Shaping a nanobody against a molybdopterin synthase sulfur carrier subunit

The surface this nanobody covers is mostly loop, rich in acidic side chains, with an exposed proline and a short helix alongside. It belongs to the target, the sulfur carrier subunit of molybdopterin synthase from Bacteroidota. None of these binders has been made or tested; structures and binding effects alike are computed.

Target sequence: MPTLIIPTPLRKFTDSQGTFSAPADTVKSLLASLAEAHPGLKPHLFEDSGALRSFIRVYVGDEDIHALQGEDTPLDGRDDVSIIPAIAGGVGRSIL

Starting nanobody: EVQLVESGGGLVQAGGSLRLSCVASGITISGHLMAWYRQPPGNERDWVATISDERTNYADSVKGRFTVSRDNAKNTLYLQMNSLEPEDTATYYCWDRPTKIWGQGTLVTVSS

Co-folded model of the target and the binder:
Amino acid sequence: MPTLIIPTPLRKFTDSQGTFSAPADTVKSLLASLAEAHPGLKPHLFEDSGALRSFIRVYVGDEDIHALQGEDTPLDGRDDVSIIPAIAGGVGRSIL
Amino acid sequence: EVQLVESGGGLVQAGGSLRLSCVASGITISGHLMAWYRQPPGNERDWVATISDERTNYADSVKGRFTVSRDNAKNTLYLQMNSLEPEDTATYYCWDRPTKIWGQGTLVTVSS
């Protein structure tokens, strides 16, 4: 099962867990499984349209998914997926 | 030089079957995570199926109808498509995750 690494600011919505693992075939399905398991995360990850918020970056290993296939990036069982909130030089408030 | 070349597309009636091939050259695909994507006319490219050494995965829309496989001796990826429907009409592409290389695509047209 791929492993999703939860950023520290969001761990209050995951029972203080730093990781989440679920059966997933793509980044989209892994993020959906996370949001289903921890519904309080939804407004912090997704806009009302269902799109990822613009300040959220997602990596598969060291690769930003924009360099892969976005949310349709296929996953293997040993993949690490990271959610990284963008912080503008310690001024993440500018991204809101 | 690294290339992926798809073939096997064509016109088929609904309910029919096709087998697509993706021949790799310049790399060895054994151990790679590879995938099939498709682009319906006028739409974005959608994920279809994935194969790795660990598993195969399928989009819900094709589960039970499509099978991805590969022959490492021939350095070739396959997509067996059964029970084709008009909504399966698209250009089908293979993609190799380690190299990020796309094939040029093969057109599949399913008539009703």
């Amino acid at each position: 099962m791929p492993t999703l690494i939860i950023p520290t600011p969001l761990r209050k919505f995951t029972d203080s867990q730093g990781t989440f693992s679920a059966p997933a075939d793509t980044v989209k399905s892994l993020l959906a499984s996370l949001a289903e398991a921890h519904p309080g995360l939804k407004p912090h990850l997704f806009e009302d349209s269902g799109a990822l918020r613009s300040f959220i970056r997602v990596y598969v290993g060291d690769e930003d998914i924009h360099a892969l296939q976005g949310e349709d990036t296929p996953l293997d069982g040993r993949d690490d997926v990271s959610i990284i909130p963008a912080i503008a030089g310690g001024v993440g408030r500018s991204i809101l | 030089e690294v290339q992926l070349v798809e073939s096997g597309g064509g016109l088929v009636q609904a309910g029919g079957s096709l087998r697509l091939s993706c021949v790799a050259s310049g790399i060895t695909i054994s151990g790679h995570l590879m995938a099939w994507y498709r682009q319906p006319p006028g739409n974005e490219r959608d994920w279809v199926a994935t194969i790795s050494d660990e598993r195969t995965n399928y989009a819900d829309s094709v589960k039970g109808r499509f099978t991805v496989s590969r022959d490492n001796a021939k350095n070739t990826l396959y997509l067996q498509m059964n029970s084709l429907e008009p909504e399966d009409t698209a250009t089908y592409y293979c993609w190799d995750r380690p190299t990020k290389i796309w094939g040029q695509g093969t057109l599949v047209t399913v008539s009703s």

Numbering is sequential along each chain, with no antibody scheme. At the start, binder Leu33, Thr50 and Trp95 rest on target Pro74, while Tyr37, Trp95 and Trp102 meet the target's helix at Gln69. Framework Trp47 lies against target Asp25, Thr26 and Asp72. Each candidate adds two mutations to the current lead, initially this starting nanobody, and is compared with that lead.

Suppose Glu54Asp and Arg97Leu are introduced: what happens to binding? It is predicted to fall sharply. In CDR2, Glu54 forms a salt bridge with target Arg78; in CDR3, Arg97 pairs with target Asp79 and hydrogen-bonds to the Pro74 backbone. Aspartate has less reach and leucine can make neither bond. No reliable binding pose emerges.

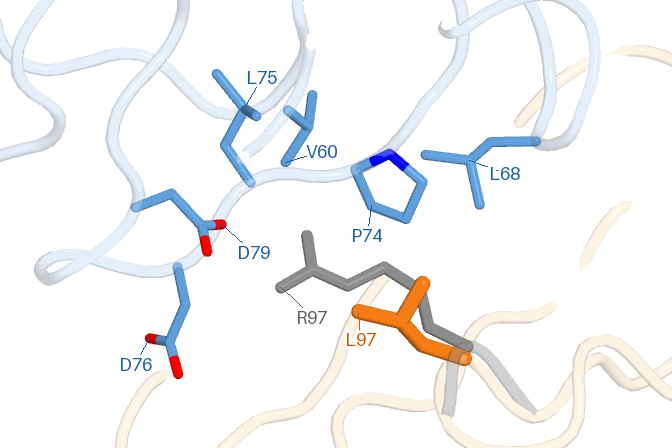
Arg97Leu overlaid on the lead's pose near target Pro74 and Asp79, with the old side chain gray, the new one orange and target residues blue. These views use one predicted model apiece and draw its polar contacts as dashes; the text goes by what most predictions agree on, which may be fewer bonds.

What do Arg97His and Lys100Tyr do to binding? They greatly weaken it in the prediction. Lys100, also in CDR3, pairs with target Glu63 and leans on Leu68. Two largely neutral rings replace two positive charges facing acids, which may be why the complex becomes uncertain.

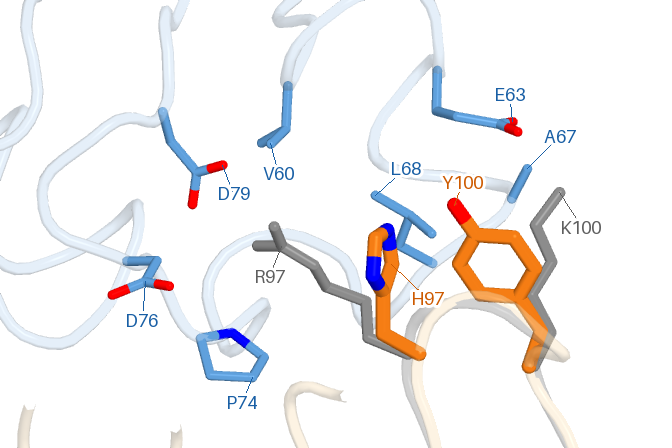
Arg97His and Lys100Tyr overlaid on the lead's pose near target Glu63, Leu68 and Asp79.

Do Ser52Arg and Arg55Glu make the binder less effective? No, it is predicted to be more effective. In CDR2, Ser52 offers only a hydrogen bond to target Asp76, whereas arginine forms salt bridges with both Asp76 and Asp79, despite lying against the positive Arg78. Position 55 trades hydrogen bonds to the target backbone at Ala24 and Leu75 for one at Gly77, though its new negative charge sits near Asp76. Binder Asp53 also gains a salt bridge to target Arg78. Better charge pairing is a plausible cause, and both mutations enter the current lead.

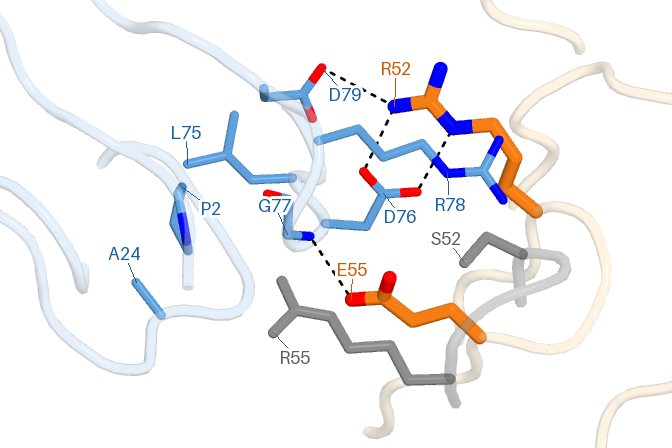
Ser52Arg and Arg55Glu beside target Asp76, Gly77, Arg78 and Asp79.

How do Asn57His and Pro98Arg affect affinity? They raise the predicted affinity. Asn57, in CDR2, touches target Asp25 and hydrogen-bonds to the Leu75 backbone. Histidine gives up that bond for one to Asp25 and fits against both Asp25 and Asp76, spanning two target loops. Position 98 in CDR3 has no lasting contact before or after, so histidine is the likelier contributor, though it is not tested alone. Both are kept.

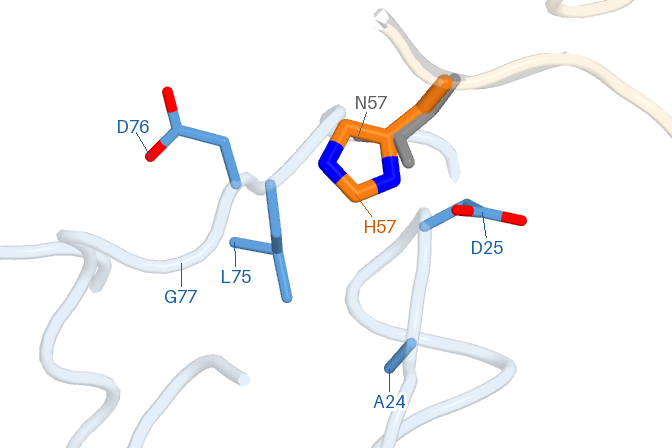
Asn57His beside target Asp25, Leu75 and Asp76.

With Arg52Lys and Lys100Asn, what happens to binding? Predicted binding decreases steeply. Lysine keeps the charge at 52 but lacks the broad, forked tip with which arginine can engage target Asp76 and Asp79 together. Asparagine at 100 cannot form the salt bridge to target Glu63. The pose is uncertain, and either loss could be responsible.

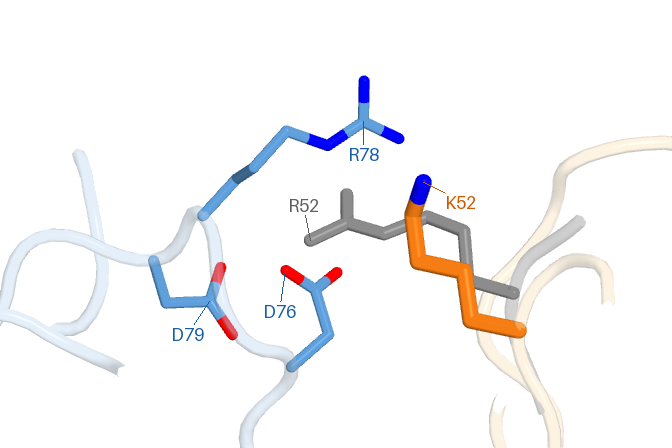
Arg52Lys beside target Asp76, Arg78 and Asp79.

What effect do Tyr58Phe and Arg97Tyr have on binding? They are expected to weaken it severely. Tyr58, in CDR2, only grazes target Asp25, so losing its hydroxyl seems minor. Tyrosine at 97 removes the charge paired with target Asp79, the likelier reason that no dependable complex forms.

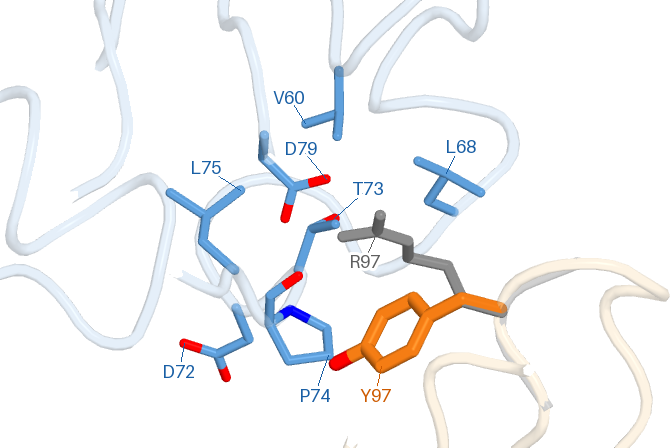
Arg97Tyr overlaid on the lead's pose near target Pro74 and Asp79.

Is the binder less effective with Arg52Tyr and Asp53Trp? Yes, far less, by prediction. The old CDR2 pair matches the target's alternating charges, Arg52 taking Asp76 and Asp79 and Asp53 taking Arg78. Two bulky neutral rings can replace none of these salt bridges, and the binder finds no convincing position.

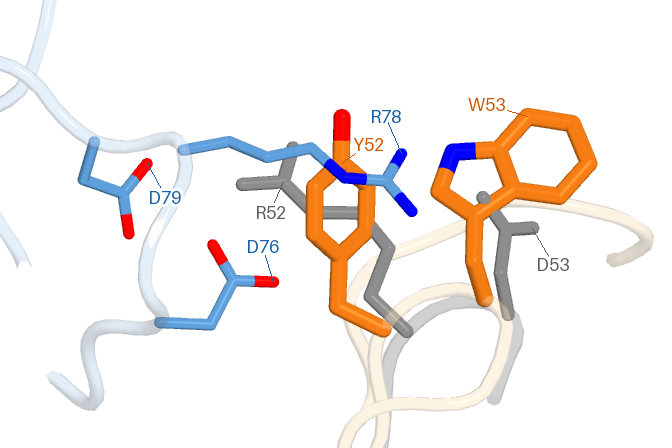
Arg52Tyr and Asp53Trp overlaid on the lead's pose near target Asp76, Arg78 and Asp79.

What do Thr50Ser and Arg97Ala do to affinity? They lower the computed affinity substantially. Both old residues meet target Pro74, Thr50 of CDR2 by packing and Arg97 through a backbone hydrogen bond. Serine lacks threonine's methyl group, and alanine can neither make that bond nor pair with target Asp79. The pose is unresolved.

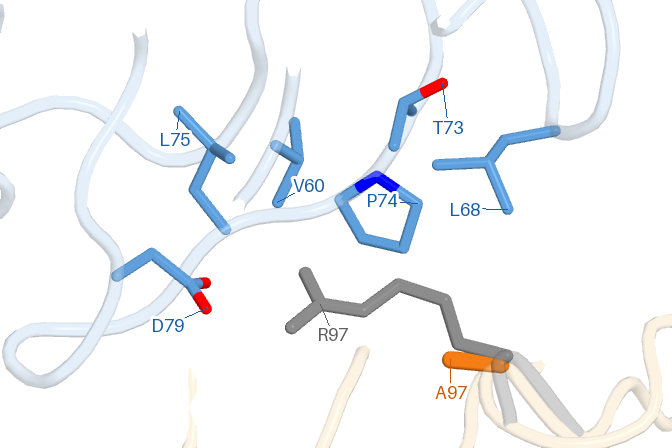
Arg97Ala overlaid on the lead's pose near target Pro74 and Asp79.

If Asp53Thr and Tyr58Ile go in, what happens to binding? It drops sharply in the prediction. Threonine still hydrogen-bonds to target Arg78, but the salt bridge is gone. Isoleucine brushes target Asp25 much as tyrosine does. The lost charge pair is the clearest difference, although the contacts may not explain so large a fall.

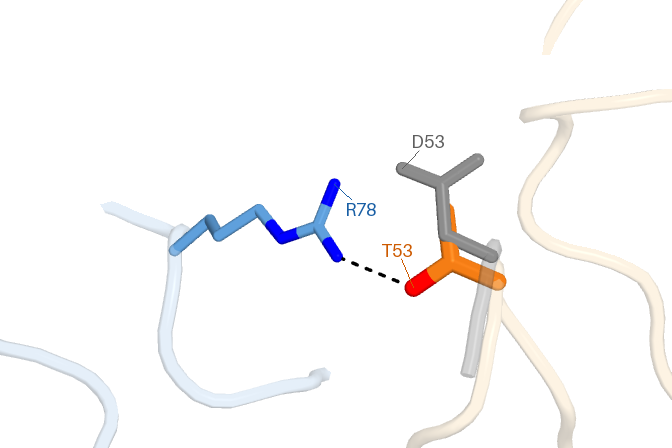
Asp53Thr beside target Arg78.

What do Thr50Val and Asp53Gln do to binding? They are predicted to weaken it greatly. Valine has threonine's shape but no hydroxyl beside target Pro74, and glutamine offers no negative charge to target Arg78. Without a trustworthy pose, the new contacts are unknown.

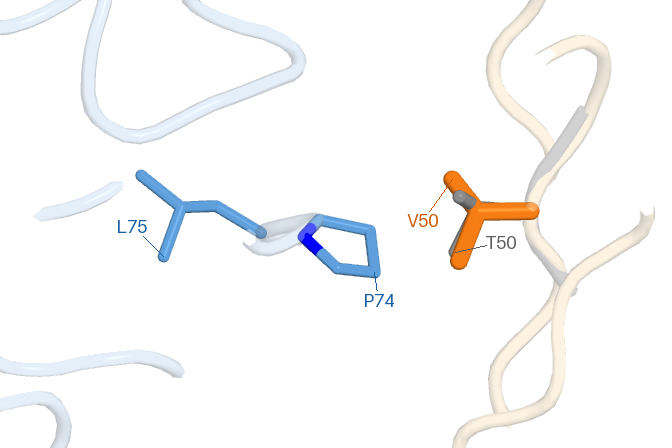
Thr50Val overlaid on the lead's pose near target Pro74 and Leu75.

Do Thr50Glu and Asp53Asn leave the binder less effective? Yes, it is expected to be much less effective. Glutamate brings a longer, charged side chain to target Pro74, in an already acidic area. Asparagine keeps aspartate's size but loses the charge facing target Arg78. Either might account for the poorly defined complex.

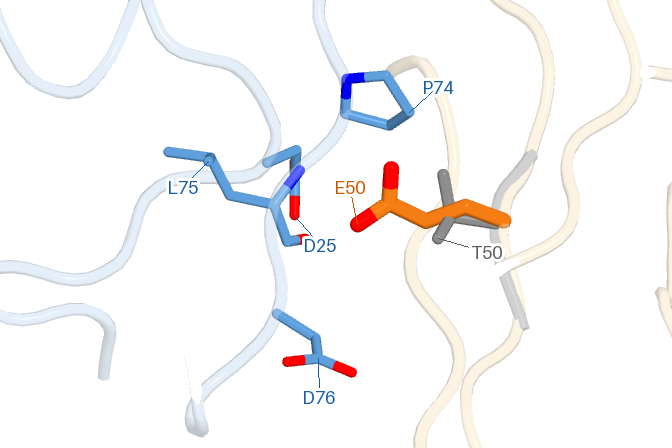
Thr50Glu overlaid on the lead's pose near target Asp25, Pro74 and Asp76.

Where do Arg97Leu and Lys100Val take affinity? Far down, by prediction. Hydrophobic side chains might seem to suit target Pro74 and Leu68, but these give up CDR3's salt bridges to target Asp79 and Glu63. No stable placement emerges, suggesting that nonpolar contact is a poor substitute.

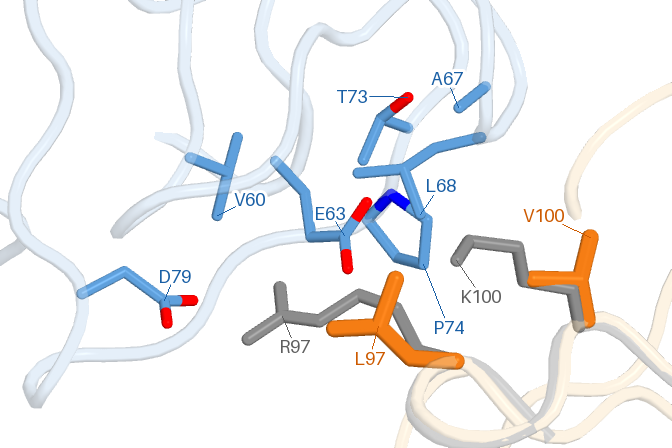
Arg97Leu and Lys100Val overlaid on the lead's pose near target Glu63, Leu68, Pro74 and Asp79.

Given Arg52Trp and Glu55Asp, what happens to binding? Modelled binding decreases markedly. Tryptophan lies against target Asp76 and Arg78, with a backbone hydrogen bond to the latter, but both of arginine's salt bridges vanish. Asp55 gains a salt bridge to target Arg78 while losing the hydrogen bond to Gly77, and binder Leu33 loses touch with target Asp76. The new contacts apparently do not compensate.

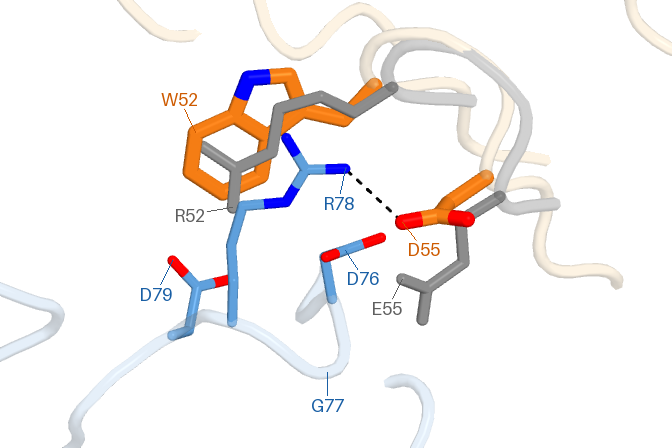
Arg52Trp and Glu55Asp beside target Asp76, Gly77, Arg78 and Asp79.

What do Arg52Thr and Asp53Tyr do to binding? They weaken predicted binding. Threonine merely rests on target Asp76 and tyrosine skims Arg78, so three salt bridges disappear. Binder Glu55 and His57 also stop packing against target Asp76. The contacts do not explain why this decline is milder than the earlier ones.

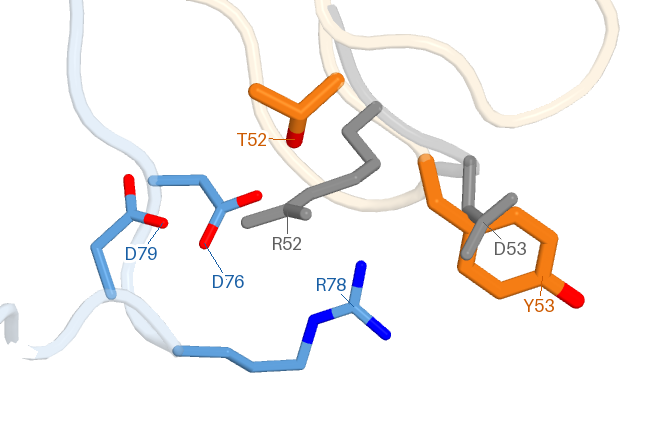
Arg52Thr and Asp53Tyr beside target Asp76, Arg78 and Asp79.

Do Arg52Leu and Lys100Arg make the binder less effective? Yes, much less in the prediction. Arginine at 100 could in principle still pair with target Glu63, but leucine at 52 has no charge for target Asp76 and Asp79. That makes leucine the stronger suspect, though the uncertain pose leaves the question open.

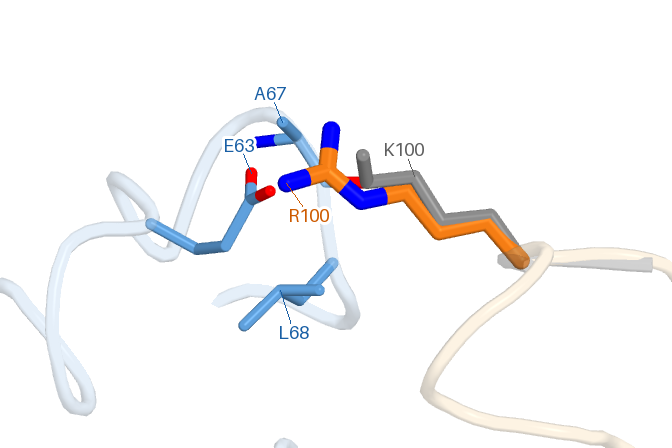
Lys100Arg overlaid on the lead's pose near target Glu63, Ala67 and Leu68.

How do Leu33Ile and Glu55Trp change affinity? They lower the expected affinity steeply. Leu33, in CDR1, fits against target Pro74 and Asp76, and isoleucine's earlier branch may disturb that fit. Tryptophan adds bulk where Glu55 hydrogen-bonds to the target's Gly77 backbone. No credible pose separates the two effects.

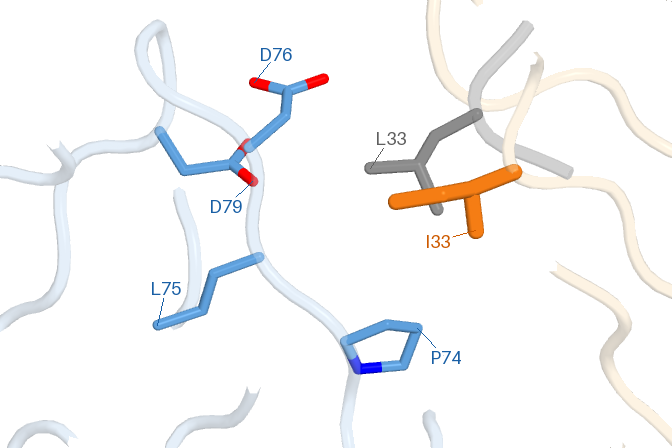
Leu33Ile beside target Pro74, Leu75 and Asp76.

Suppose Thr50Val and Arg97Ser are made: what happens to binding? A large decrease is predicted. Valine again removes the hydroxyl beside target Pro74. Serine can donate a hydrogen bond, but it is uncharged and probably too short to take over arginine's links to target Pro74 and Asp79. The binder's placement is doubtful.

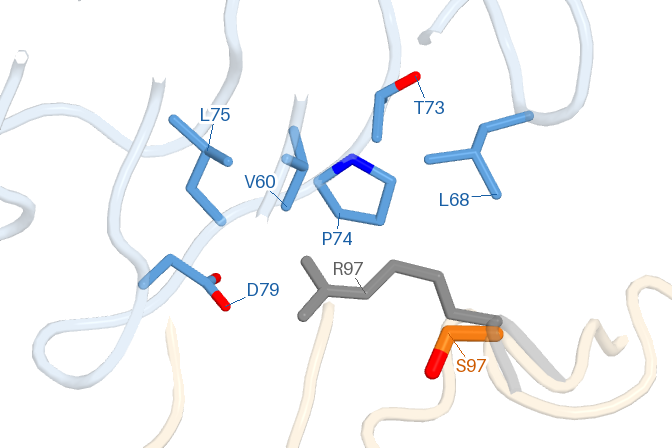
Arg97Ser overlaid on the lead's pose near target Pro74 and Asp79.

What do Leu33Trp and Arg97Ala do to binding? They greatly weaken computed binding. Tryptophan may crowd target Pro74 and Asp76, where leucine fits, while alanine forfeits the salt bridge to target Asp79. As with every replacement of Arg97 so far, no firm pose results.

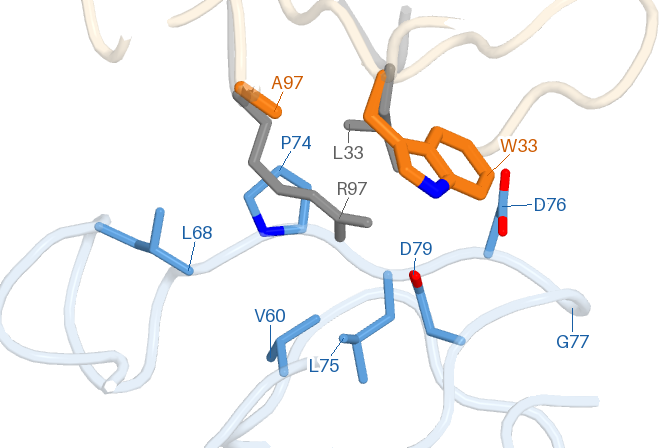
Leu33Trp and Arg97Ala overlaid on the lead's pose near target Pro74, Asp76 and Asp79.

Do His32Asp and Tyr58Glu make the binder less effective? No, the prediction makes it more effective. Position 32 in CDR1 has no lasting target contact with either residue, and glutamate at 58 only grazes target Asp25, like tyrosine. The contacts do not explain the gain, and this candidate becomes the current lead.

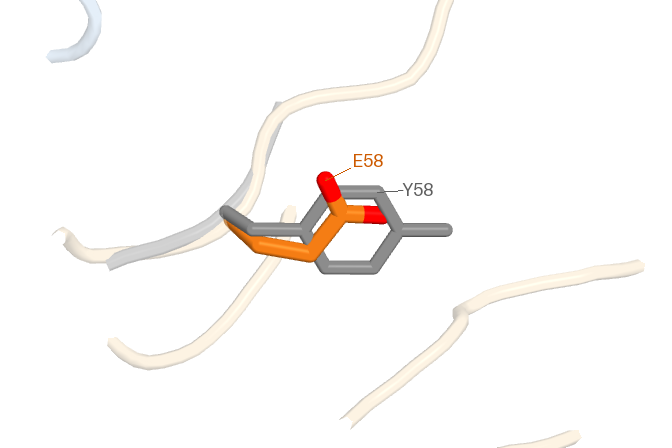
Tyr58Glu, with no target residue close enough to be drawn.

That lead is the best design overall, carrying His32Asp, Ser52Arg, Arg55Glu, Asn57His, Tyr58Glu and Pro98Arg. Its interface is modelled with confidence, and it is predicted to bind far better than the start.

Final nanobody: EVQLVESGGGLVQAGGSLRLSCVASGITISGDLMAWYRQPPGNERDWVATIRDEETHEADSVKGRFTVSRDNAKNTLYLQMNSLEPEDTATYYCWDRRTKIWGQGTLVTVSS

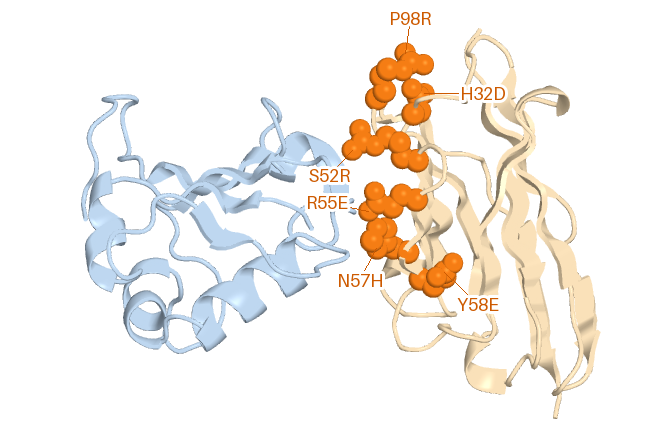
The final complex, with the target pale blue, the binder pale orange and side chains that differ from the start as orange spheres.

The predictions favor matching this target's charges one by one: binder Arg52 for target Asp76 and Asp79, Asp53 for Arg78, Arg97 for Asp79 and the Pro74 backbone, and Lys100 for Glu63. They also favor histidine at 57, hydrogen-bonding to target Asp25, and modestly sized Leu33 and Thr50 against target Pro74. Binder Tyr37, Trp47, Trp95 and Trp102 supply aromatic packing throughout but are never varied.

The predictions argue against neutral or bulky aromatic replacements at the salt-bridging positions, and even swaps between lysine and arginine appear only in poorer candidates. Acidic residues are accepted at the peripheral positions 32 and 58. Since mutations always come in pairs, these preferences are inferences, best supported at 52, 53 and 97, where many different substitutions accompany weaker predicted binding.